# Substitutions in a minibinder against a bacterial helix-turn-helix protein

The target is a bacterial helix-turn-helix protein.

Target sequence: MEAKKILTRENSTTDELYAVVEKVYKGIKLVYNEAFYLDYIVDEDTGLINKDLKEKHYTKNQMERNIKALKNAYHIAKGAASPSEIINFRNKYKISASTFSVILGFSKNTISNIENEGITSLSSGRLIKMCLDNTKVVYKYVQLCDSIDNVKKEEISKRLMEECI

Starting binder: NEEEEIEIYTFFQEVADYFLEFFGKGELSKDEALEKFIKYLKKTPQGLEILKNNSEKAYEFFLFAYEMFN

Predicted starting complex, target first:
């Protein structure tokens, strides 16, 4: 077996590539973005780098992100909120990701993590989706939240009430 | 080293596709899934090498993939 030479990667993620991939999981066709990078292949016959051939290689971080992306696509197909739906809701009501996390009873970074990496559980994703579809639910969460200042609480409550008649 | 880890995790990306075929059907216990994972690794020289010299990485990957697909 001839050993392949893999070009050393810099610590920067700016060189990574993305491709749209399609996979079937539990009977559902899922479409998502997969992260990777390309390396040249050493020609077995010559021992030289074959500049016409490249193959995909994955770091640990890329592999983990790709598997999470697949699971997130599955959760969205099963009714979880998508990152774009969450971002659109927050922008409409002028709620930061950290404030929305706290309002919903999550840790401060939960919403930003979901927006960047996807849903970690189907139950959380569906709960958020139901909140996005019904501002009265979010309004009640704001009333129960005691970790944001009263001025912000009132401003958010007013914006939510404008949609609720 | 970095080159070795890239080869290991690139292989694990391929093994994740195997998980989609078998473990995405959602009927295996953790012990049953681990047995099939080890059997799958033993089919290739690269899988055997990982079991011999990087078994901790293989187990960490297995736990990660099992939780993601089950």
């Amino acid at each position: 077996m001839e050993a392949k030479k893999i070009l050393t990667r810099e610590n920067s993620t700016t060189d990574e590539l993305y491709a749209v991939v399609e996979k079937v999981y539990k009977g559902i066709k899922l479409v998502y973005n997969e992260a990777f990078y390309l390396d040249y292949i050493v020609d077995e016959d010559t021992g030289l780098i074959n500049k016409d051939l490249k193959e995909k290689h994955y770091t640990k971080n890329q592999m983990e992100r790709n598997i999470k992306a697949l699971k997130n696509a599955y959760h969205i197909a099963k009714g979880a909120a998508s990152p774009s739906e969450i971002i659109n809701f927050r922008n409409k009501y002028k709620i930061s990701a950290s404030t929305f996390s706290v309002i919903l009873g999550f840790s401060k970074n939960t919403i930003s993590n979901i927006e960047n990496e996807g849903i970690t559980s189907l139950s959380s994703g569906r709960l958020i989706k139901m909140c996005l579809d019904n501002t009265k639910v979010v309004y009640k969460y704001v009333q129960l939240c005691d970790s944001i200042d009263n001025v912000k609480k009132e401003e958010i409550s007013k914006r939510l009430m404008e949609e609720c008649i | 080293n970095e080159e070795e880890e890239i080869e290991i995790y690139t292989f694990f990306q391929e093994v994740a596709d195997y998980f989609l075929e078998f473990f995405g059907k959602g009927e295996l216990s953790k012990d049953e899934a681990l047995e099939k994972f080890i059997k799958y690794l033993k089919k290739t020289p690269q899988g055997l090498e990982i079991l011999k010299n990087n078994s901790e990485k293989a187990y960490e990957f297995f736990l990660f993939a099992y939780e993601m697909f089950n």

All structures and binding outcomes here are computed predictions, not measurements.

## Y9->D + T10->I + G24->Y

In binder helix 1, Y9 rests on target K60 and M63, T10 meets target H57 and hydrogen-bonds to the Y58 backbone, and G24 grazes target Y25 and K26. With these substitutions, the binder may well bind far less avidly, according to the prediction.

No reliable bound arrangement emerges, so the starting design remains the incumbent. Losing the aromatic ring or the threonine hydroxyl could be responsible, though neither is tested alone.

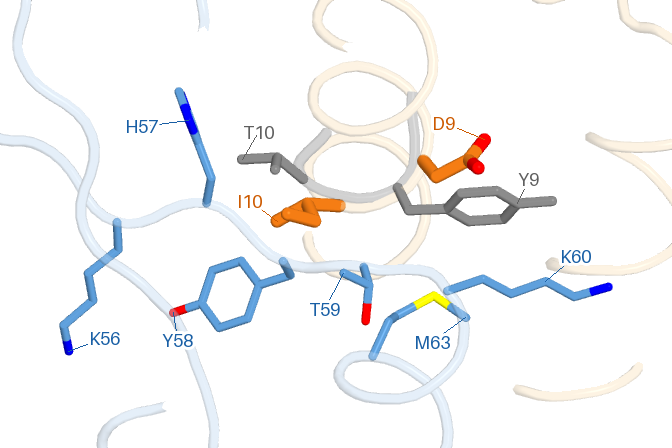
T10->I and Y9->D on the incumbent's pose near target H57, Y58, K60 and M63, with old side chains gray, new ones orange and target residues blue. The close-ups each come from a single predicted structure, whose polar contacts are dashed; the text goes by what most predictions agree on, which may be fewer bonds.

## F61->Y + F64->H

In binder helix 4, F61 touches target M63, while F64 lies across target E64, I67 and K68. It seems that this pair, placed in the incumbent, is highly unfavorable to predicted binding.

The candidate cannot be placed with confidence. Both rings become more polar, which probably suits the greasy surface around target M63 and I67 poorly.

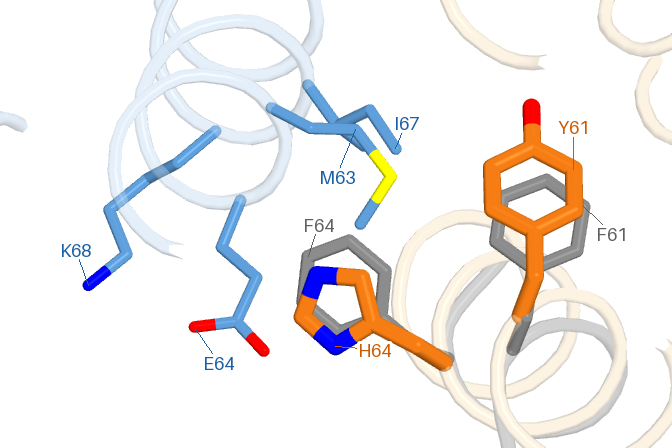
F64->H and F61->Y beside target M63, E64, I67 and K68.

## A16->E + E67->M + F69->L

Binder A16, in helix 1, sits against target I67. In helix 4, E67 brushes target K71, and F69 contacts target Y25, I67 and L70. For this variant, predicted affinity falls sharply relative to the incumbent.

There is no dependable complex to inspect. One suspect is A16->E, which puts a larger, charged group where a methyl meets a hydrophobic side chain.

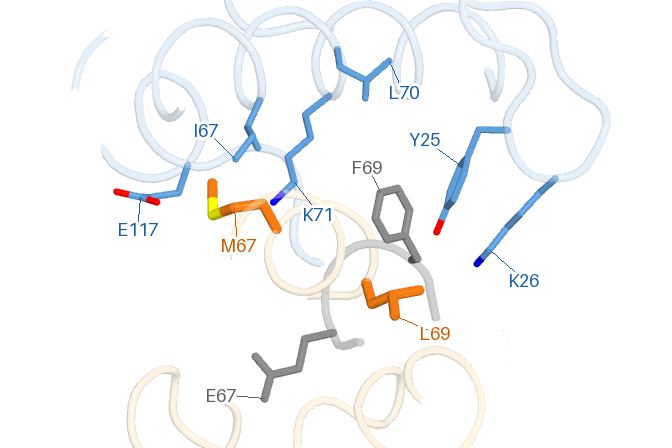
F69->L and E67->M near target Y25, I67, L70 and K71.

## E2->G + E3->M

At the start of binder helix 1, E2 only skims target T8 and R9, and E3 has no lasting contact. When these substitutions enter the incumbent, modelled binding is essentially unchanged.

Neither new residue settles against the target, so there is apparently little lost or gained. The pair is not kept.

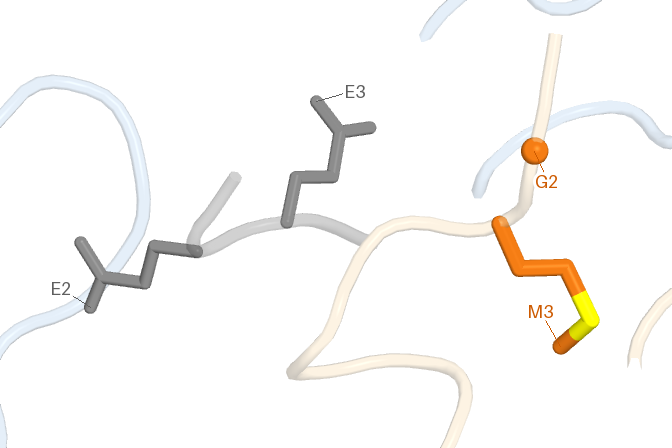
E3->M and E2->G, with the old binder overlaid on the new pose and no target residue close enough to draw.

## E2->W + F69->W

Binder E2 is marginal, whereas F69 adds a backbone hydrogen bond to target Y25 to its side-chain contacts. The double tryptophan substitution yields a binder predicted to grip about as firmly as the incumbent, which stays.

W2 lies along target L7, T8 and R9. W69 keeps target L70 and reaches K71 but gives up Y25 and I67. Binder D17 and M68 also gain packing against target K23 and K68, respectively. The gains and losses may cancel.

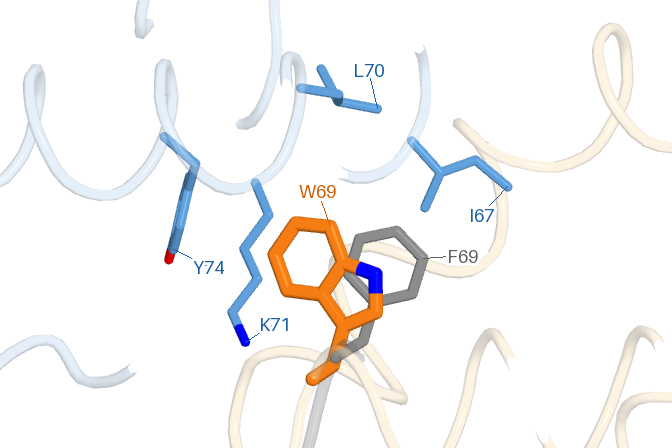
F69->W near target I67, L70, K71 and Y74, with the old binder overlaid on the new pose.

## Y9->E + T10->E + P45->F

Binder Y9 and T10 cover target H57, Y58, K60 and M63, while P45 in helix 3 makes no regular contact. Introduced into the binder, these substitutions give a severely compromised computed affinity.

The binding mode becomes uncertain. Adjacent carboxylates are plausibly costly to bury here, although replacing the proline could also affect the binder's fold.

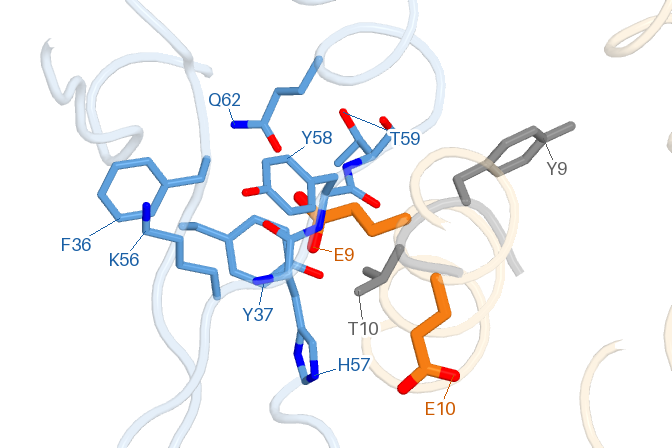
Y9->E and T10->E on the incumbent's pose near target K56, H57, Y58 and T59.

## Y9->E + F69->Y + N70->D

Binder Y9 leans on target K60 and M63, F69 on target Y25, I67 and L70, and the terminal N70 just reaches target Y25. With these substitutions, the binder is expected to bind much less avidly.

No convincing complex forms. Every candidate with an acid at binder position 9 has fared badly, suggesting that nearby target K60 does not make up for the lost ring, though other substitutions always come along.

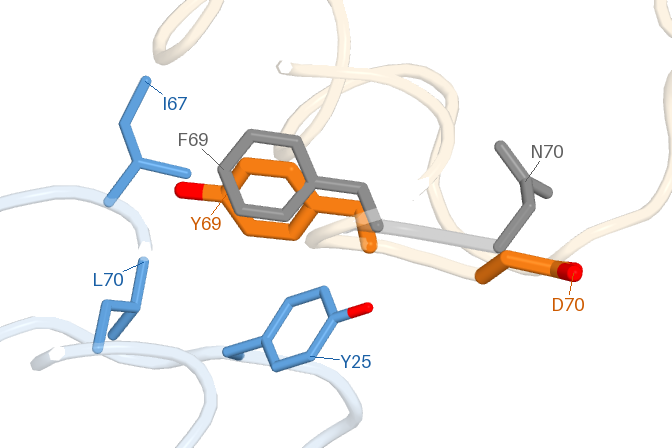
F69->Y and N70->D on the incumbent's pose beside target Y25, I67 and L70.

## Q13->M + D17->V + L20->F

Along binder helix 1, Q13 touches target Y58 and hydrogen-bonds to N66, D17 forms a salt bridge with target K23, and L20 nestles among target K23, Y25 and L70. This combination seems strongly unfavorable to modelled binding.

Its new contacts cannot be assigned reliably. Valine cannot keep the salt bridge and phenylalanine may crowd the leucine's site, but their separate costs are unknown.

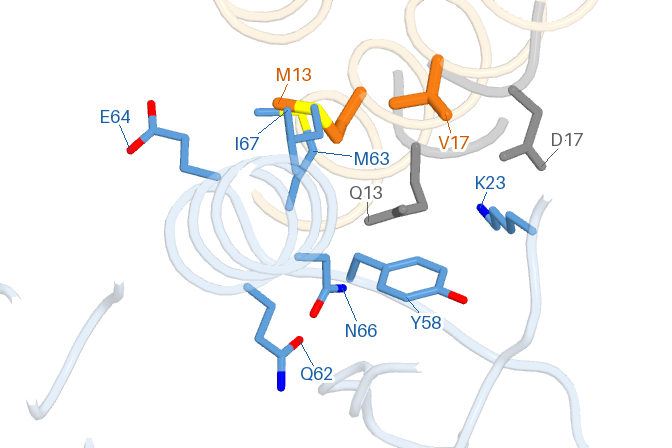
Q13->M and D17->V on the incumbent's pose near target K23, Y58 and N66.

## F12->M + M68->K

Binder F12, in helix 1, lightly touches target M63, and M68 in helix 4 rests on target I67. For this variant, predicted affinity drops far below the incumbent's.

The candidate finds no trustworthy placement. A likely difficulty is the new positive charge beside hydrophobic target I67, with target K68 and K71 nearby.

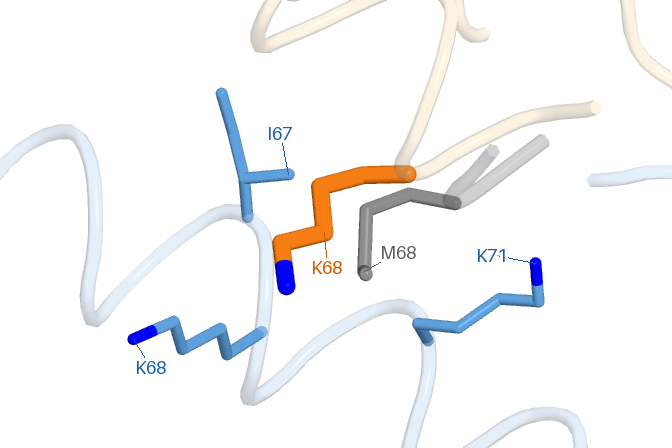
Binder M68->K beside target I67, K68 and K71.

## T10->S + Q13->I + F69->Y

Binder T10 and Q13 both contact target Y58, and F69 occupies the patch at target Y25, I67 and L70. When these substitutions are introduced, computed binding is greatly weakened.

No clear pose is available to explain why. Serine keeps a hydroxyl but loses a methyl, isoleucine branches close to the backbone, and tyrosine adds polarity, so several modest mismatches may accumulate.

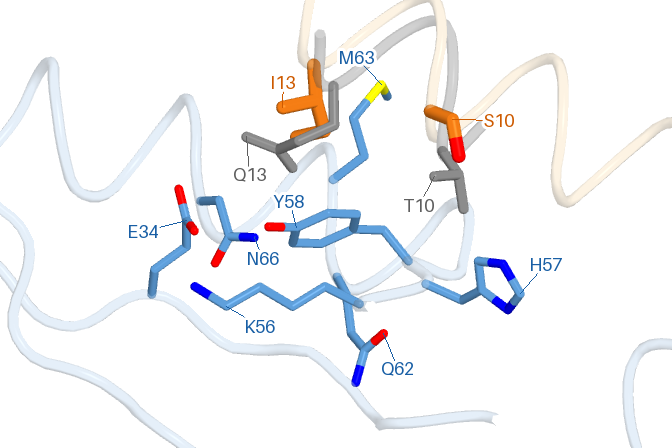
Q13->I and T10->S on the incumbent's pose near target H57, Y58, M63 and N66.

## Q13->I + L20->F

Binder Q13 reaches target Y58 and N66, while L20 fits against target K23, Y25 and L70. The pair yields a binder predicted to grip far less firmly than the incumbent.

The bound geometry is again unresolved. Both candidates carrying F20 do poorly, consistent with limited room there, but both also change Q13.

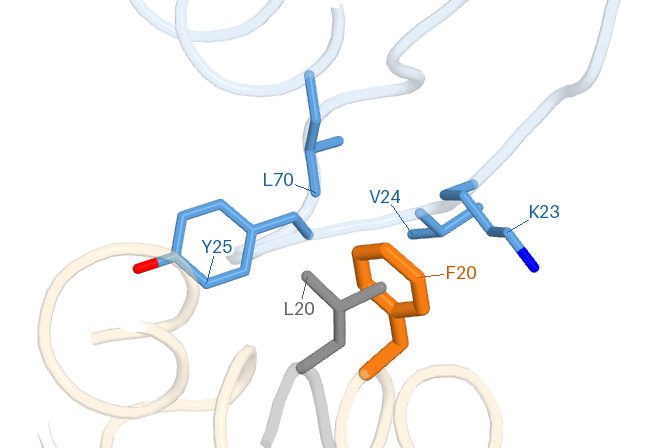
L20->F among target K23, V24, Y25 and L70.

## Q13->I + G24->F + N70->I

Binder Q13 hydrogen-bonds to target N66, while G24 and N70 sit at the fringe of target Y25. Together, the substitutions leave predicted affinity badly compromised.

No credible docking results. Isoleucine may fit position 13 poorly, or the added bulk around target Y25 may get in the way.

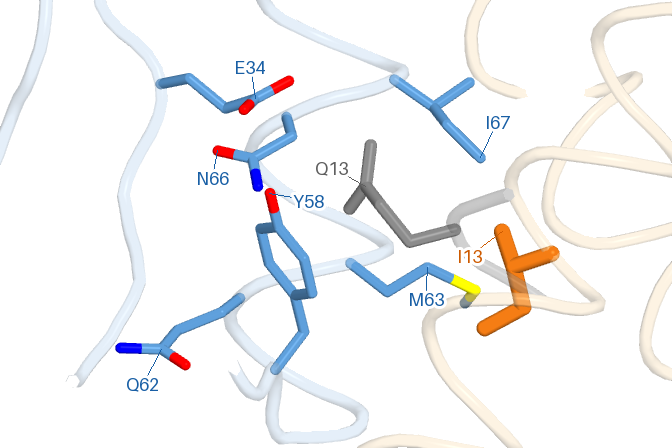
Q13->I on the incumbent's pose near target Y58, Q62, M63 and N66.

## E2->R + L20->I

Binder E2 makes only glancing contact with target T8 and R9, and L20 touches target K23, Y25 and L70. With these substitutions, the binder may well bind more avidly, the prediction suggests, and this candidate becomes the incumbent.

R2 lies against target L7 and R9 and hydrogen-bonds to target N11 and the backbone of T8 and R9. I20 retains target Y25 and L70. Arginine's reach and hydrogen-bond donors plausibly anchor a loose helix end, although its effect is not separated from that of I20.

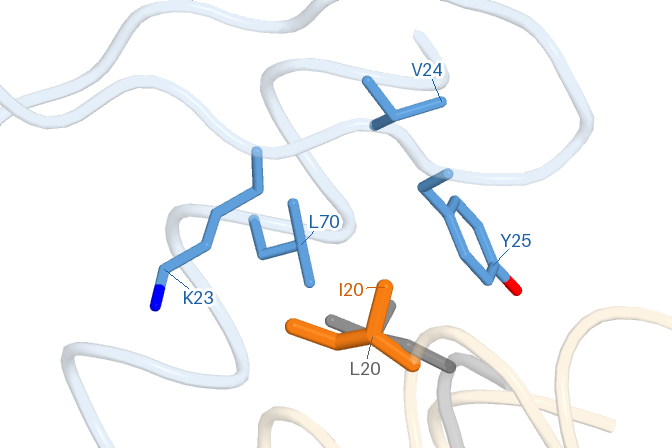
L20->I beside target K23, V24, Y25 and L70.

## R2->E + Q13->N + S55->P

Binder R2 holds the target segment from L7 to N11, Q13 now contacts target Y58, M63 and N66, and S55 in helix 4 has no stable target partner. Placed in the incumbent, these substitutions seem unfavorable to predicted binding.

E2 loses the arginine's hydrogen bonds and sits near the like charge of target E10, a likely penalty. N13 still hydrogen-bonds to target N66, P55 stays off the interface, and binder M68 picks up target K71.

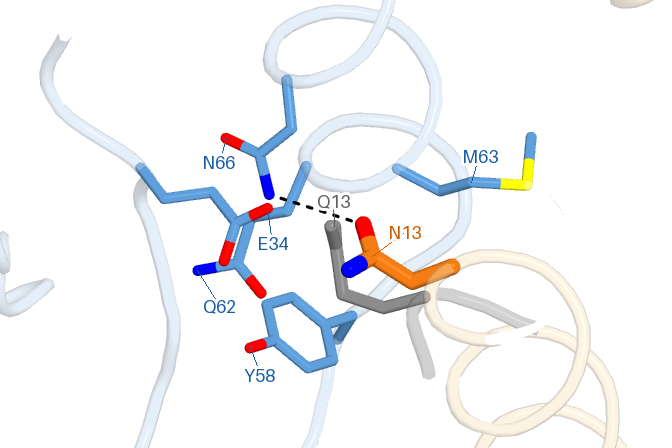
Q13->N near target Y58, M63 and N66.

## Q13->T + E14->K + F69->L

Binder Q13 hydrogen-bonds to target N66, its neighbor E14 has no persistent contact, and F69 covers target Y25, I67 and L70. For this variant, predicted affinity rises, and all three substitutions pass into the incumbent.

T13 touches only target Y58, and K14 remains unengaged. L69 keeps target I67 and Y25, including the backbone hydrogen bond. Binder F12 now presses on target M63, and M68 on target K71. Smaller side chains may let the helices seat better. Evidently neither the N66 hydrogen bond nor a ring at position 69 is indispensable.

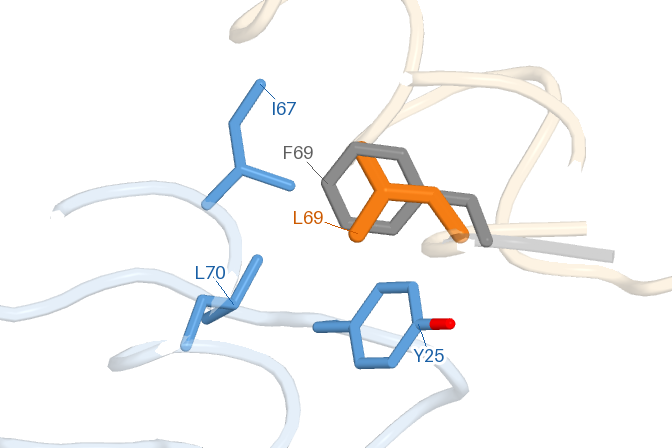
F69->L against target Y25, I67 and L70.

## E3->D + T13->V

In this incumbent, binder E3 lies against target R9 and forms a salt bridge with it, while T13 meets target Y58. When the pair is introduced, modelled binding stays essentially level, so it is not adopted.

D3 preserves the salt bridge, and V13 contacts target Y58 and M63. Valine resembles threonine in shape, so compactness may matter more here than the hydroxyl.

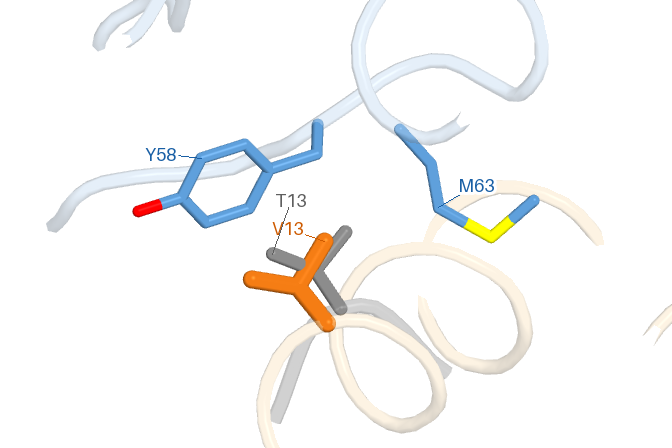
T13->V beside target Y58 and M63.

## I6->W + F64->K

Binder I6, in helix 1, sits against target R9 and H57, and F64 spans target E64, I67 and K68. These substitutions yield a binder expected to grip much less firmly.

W6 reaches target I6, D39 and H57. K64 forms a salt bridge with target E64 but abandons I67 and K68. Elsewhere, binder R2 loses its hydrogen bonds to target R9 and N11, and M68 loses target K71. The ion pair probably cannot replace the aromatic packing, and tryptophan may dislodge the start of helix 1.

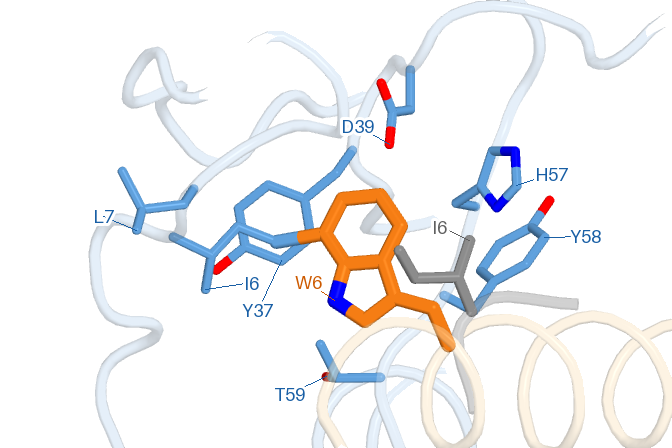
Binder I6->W near target I6, L7, D39 and H57.

## E7->L + F64->L + L69->D

Binder E7, in helix 1, pairs with the charge of target R9. F64 and L69 both touch target I67, and L69 also meets target Y25. Introduced together, the substitutions give a heavily compromised predicted affinity.

No well-defined complex remains. The lost salt bridge, the smaller side chain at 64 and a carboxylate on a hydrophobic patch could each contribute.

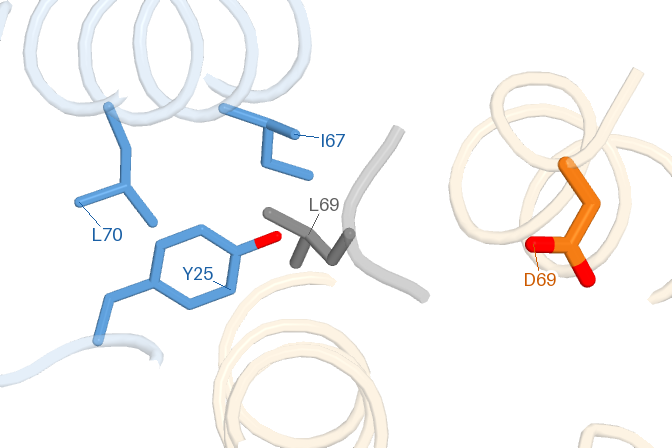
L69->D on the incumbent's pose beside target Y25, I67 and L70.

## R2->E + T13->I + F64->K

Binder R2 hydrogen-bonds to target T8, R9 and N11, T13 rests on target Y58, and F64 covers target I67. With these substitutions, the binder is predicted to bind far less avidly.

Its placement is too uncertain to read contacts from. Each substitution has appeared in another weakened candidate, and together they plausibly loosen both contacting helices.

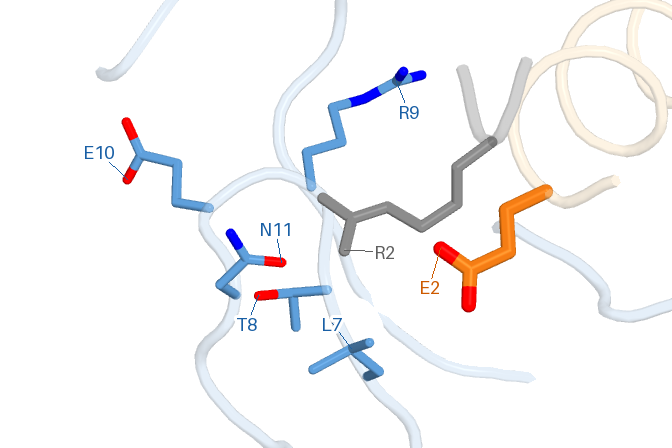
R2->E on the incumbent's pose near target L7, T8, R9, E10 and N11.

## What this target wants from a binder

The best design carries E2->R + Q13->T + E14->K + L20->I + F69->L. It is predicted to bind better than the start, with a confidently modelled interface.

Its sequence: NREEEIEIYTFFTKVADYFIEFFGKGELSKDEALEKFIKYLKKTPQGLEILKNNSEKAYEFFLFAYEMLN

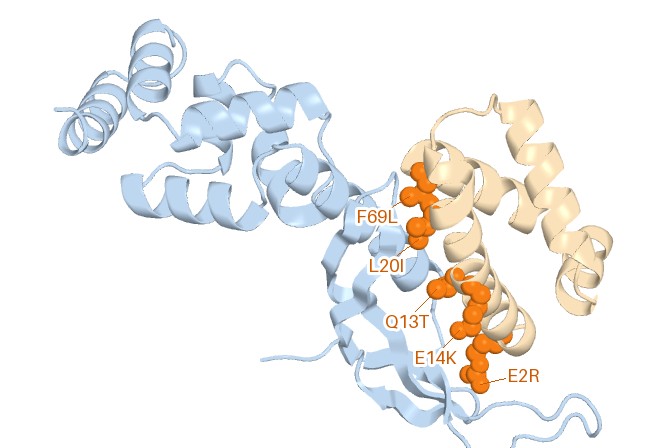
The whole final complex, with the target pale blue, the binder pale orange and side chains that differ from the start as orange spheres.

The predictions favor a hydrophobic center built from binder helices 1 and 4. Aromatic Y9, F12 and F61 surround target M63, while small A16 and nonpolar F64, M68 and L69 cover target I67. Aliphatic I20 and L69 meet target Y25. Binder I6, T10 and a compact threonine or valine at 13 line target H57 and Y58, with T10 hydrogen-bonding to the backbone.

Around that center, they favor matched polar groups: arginine at binder position 2 for target T8, R9 and N11, acids at 3 and 7 for target R9, and acids at 17 and 60 for target K23 and K60, respectively.

Every candidate changes several residues, so preferences at single positions remain inferences. With that caveat, the predictions argue against charges at binder positions 9, 10, 16, 64, 68 and 69, more polar rings at 61 and 64, bulky aromatics at 6, 20 and 24, and isoleucine at 13.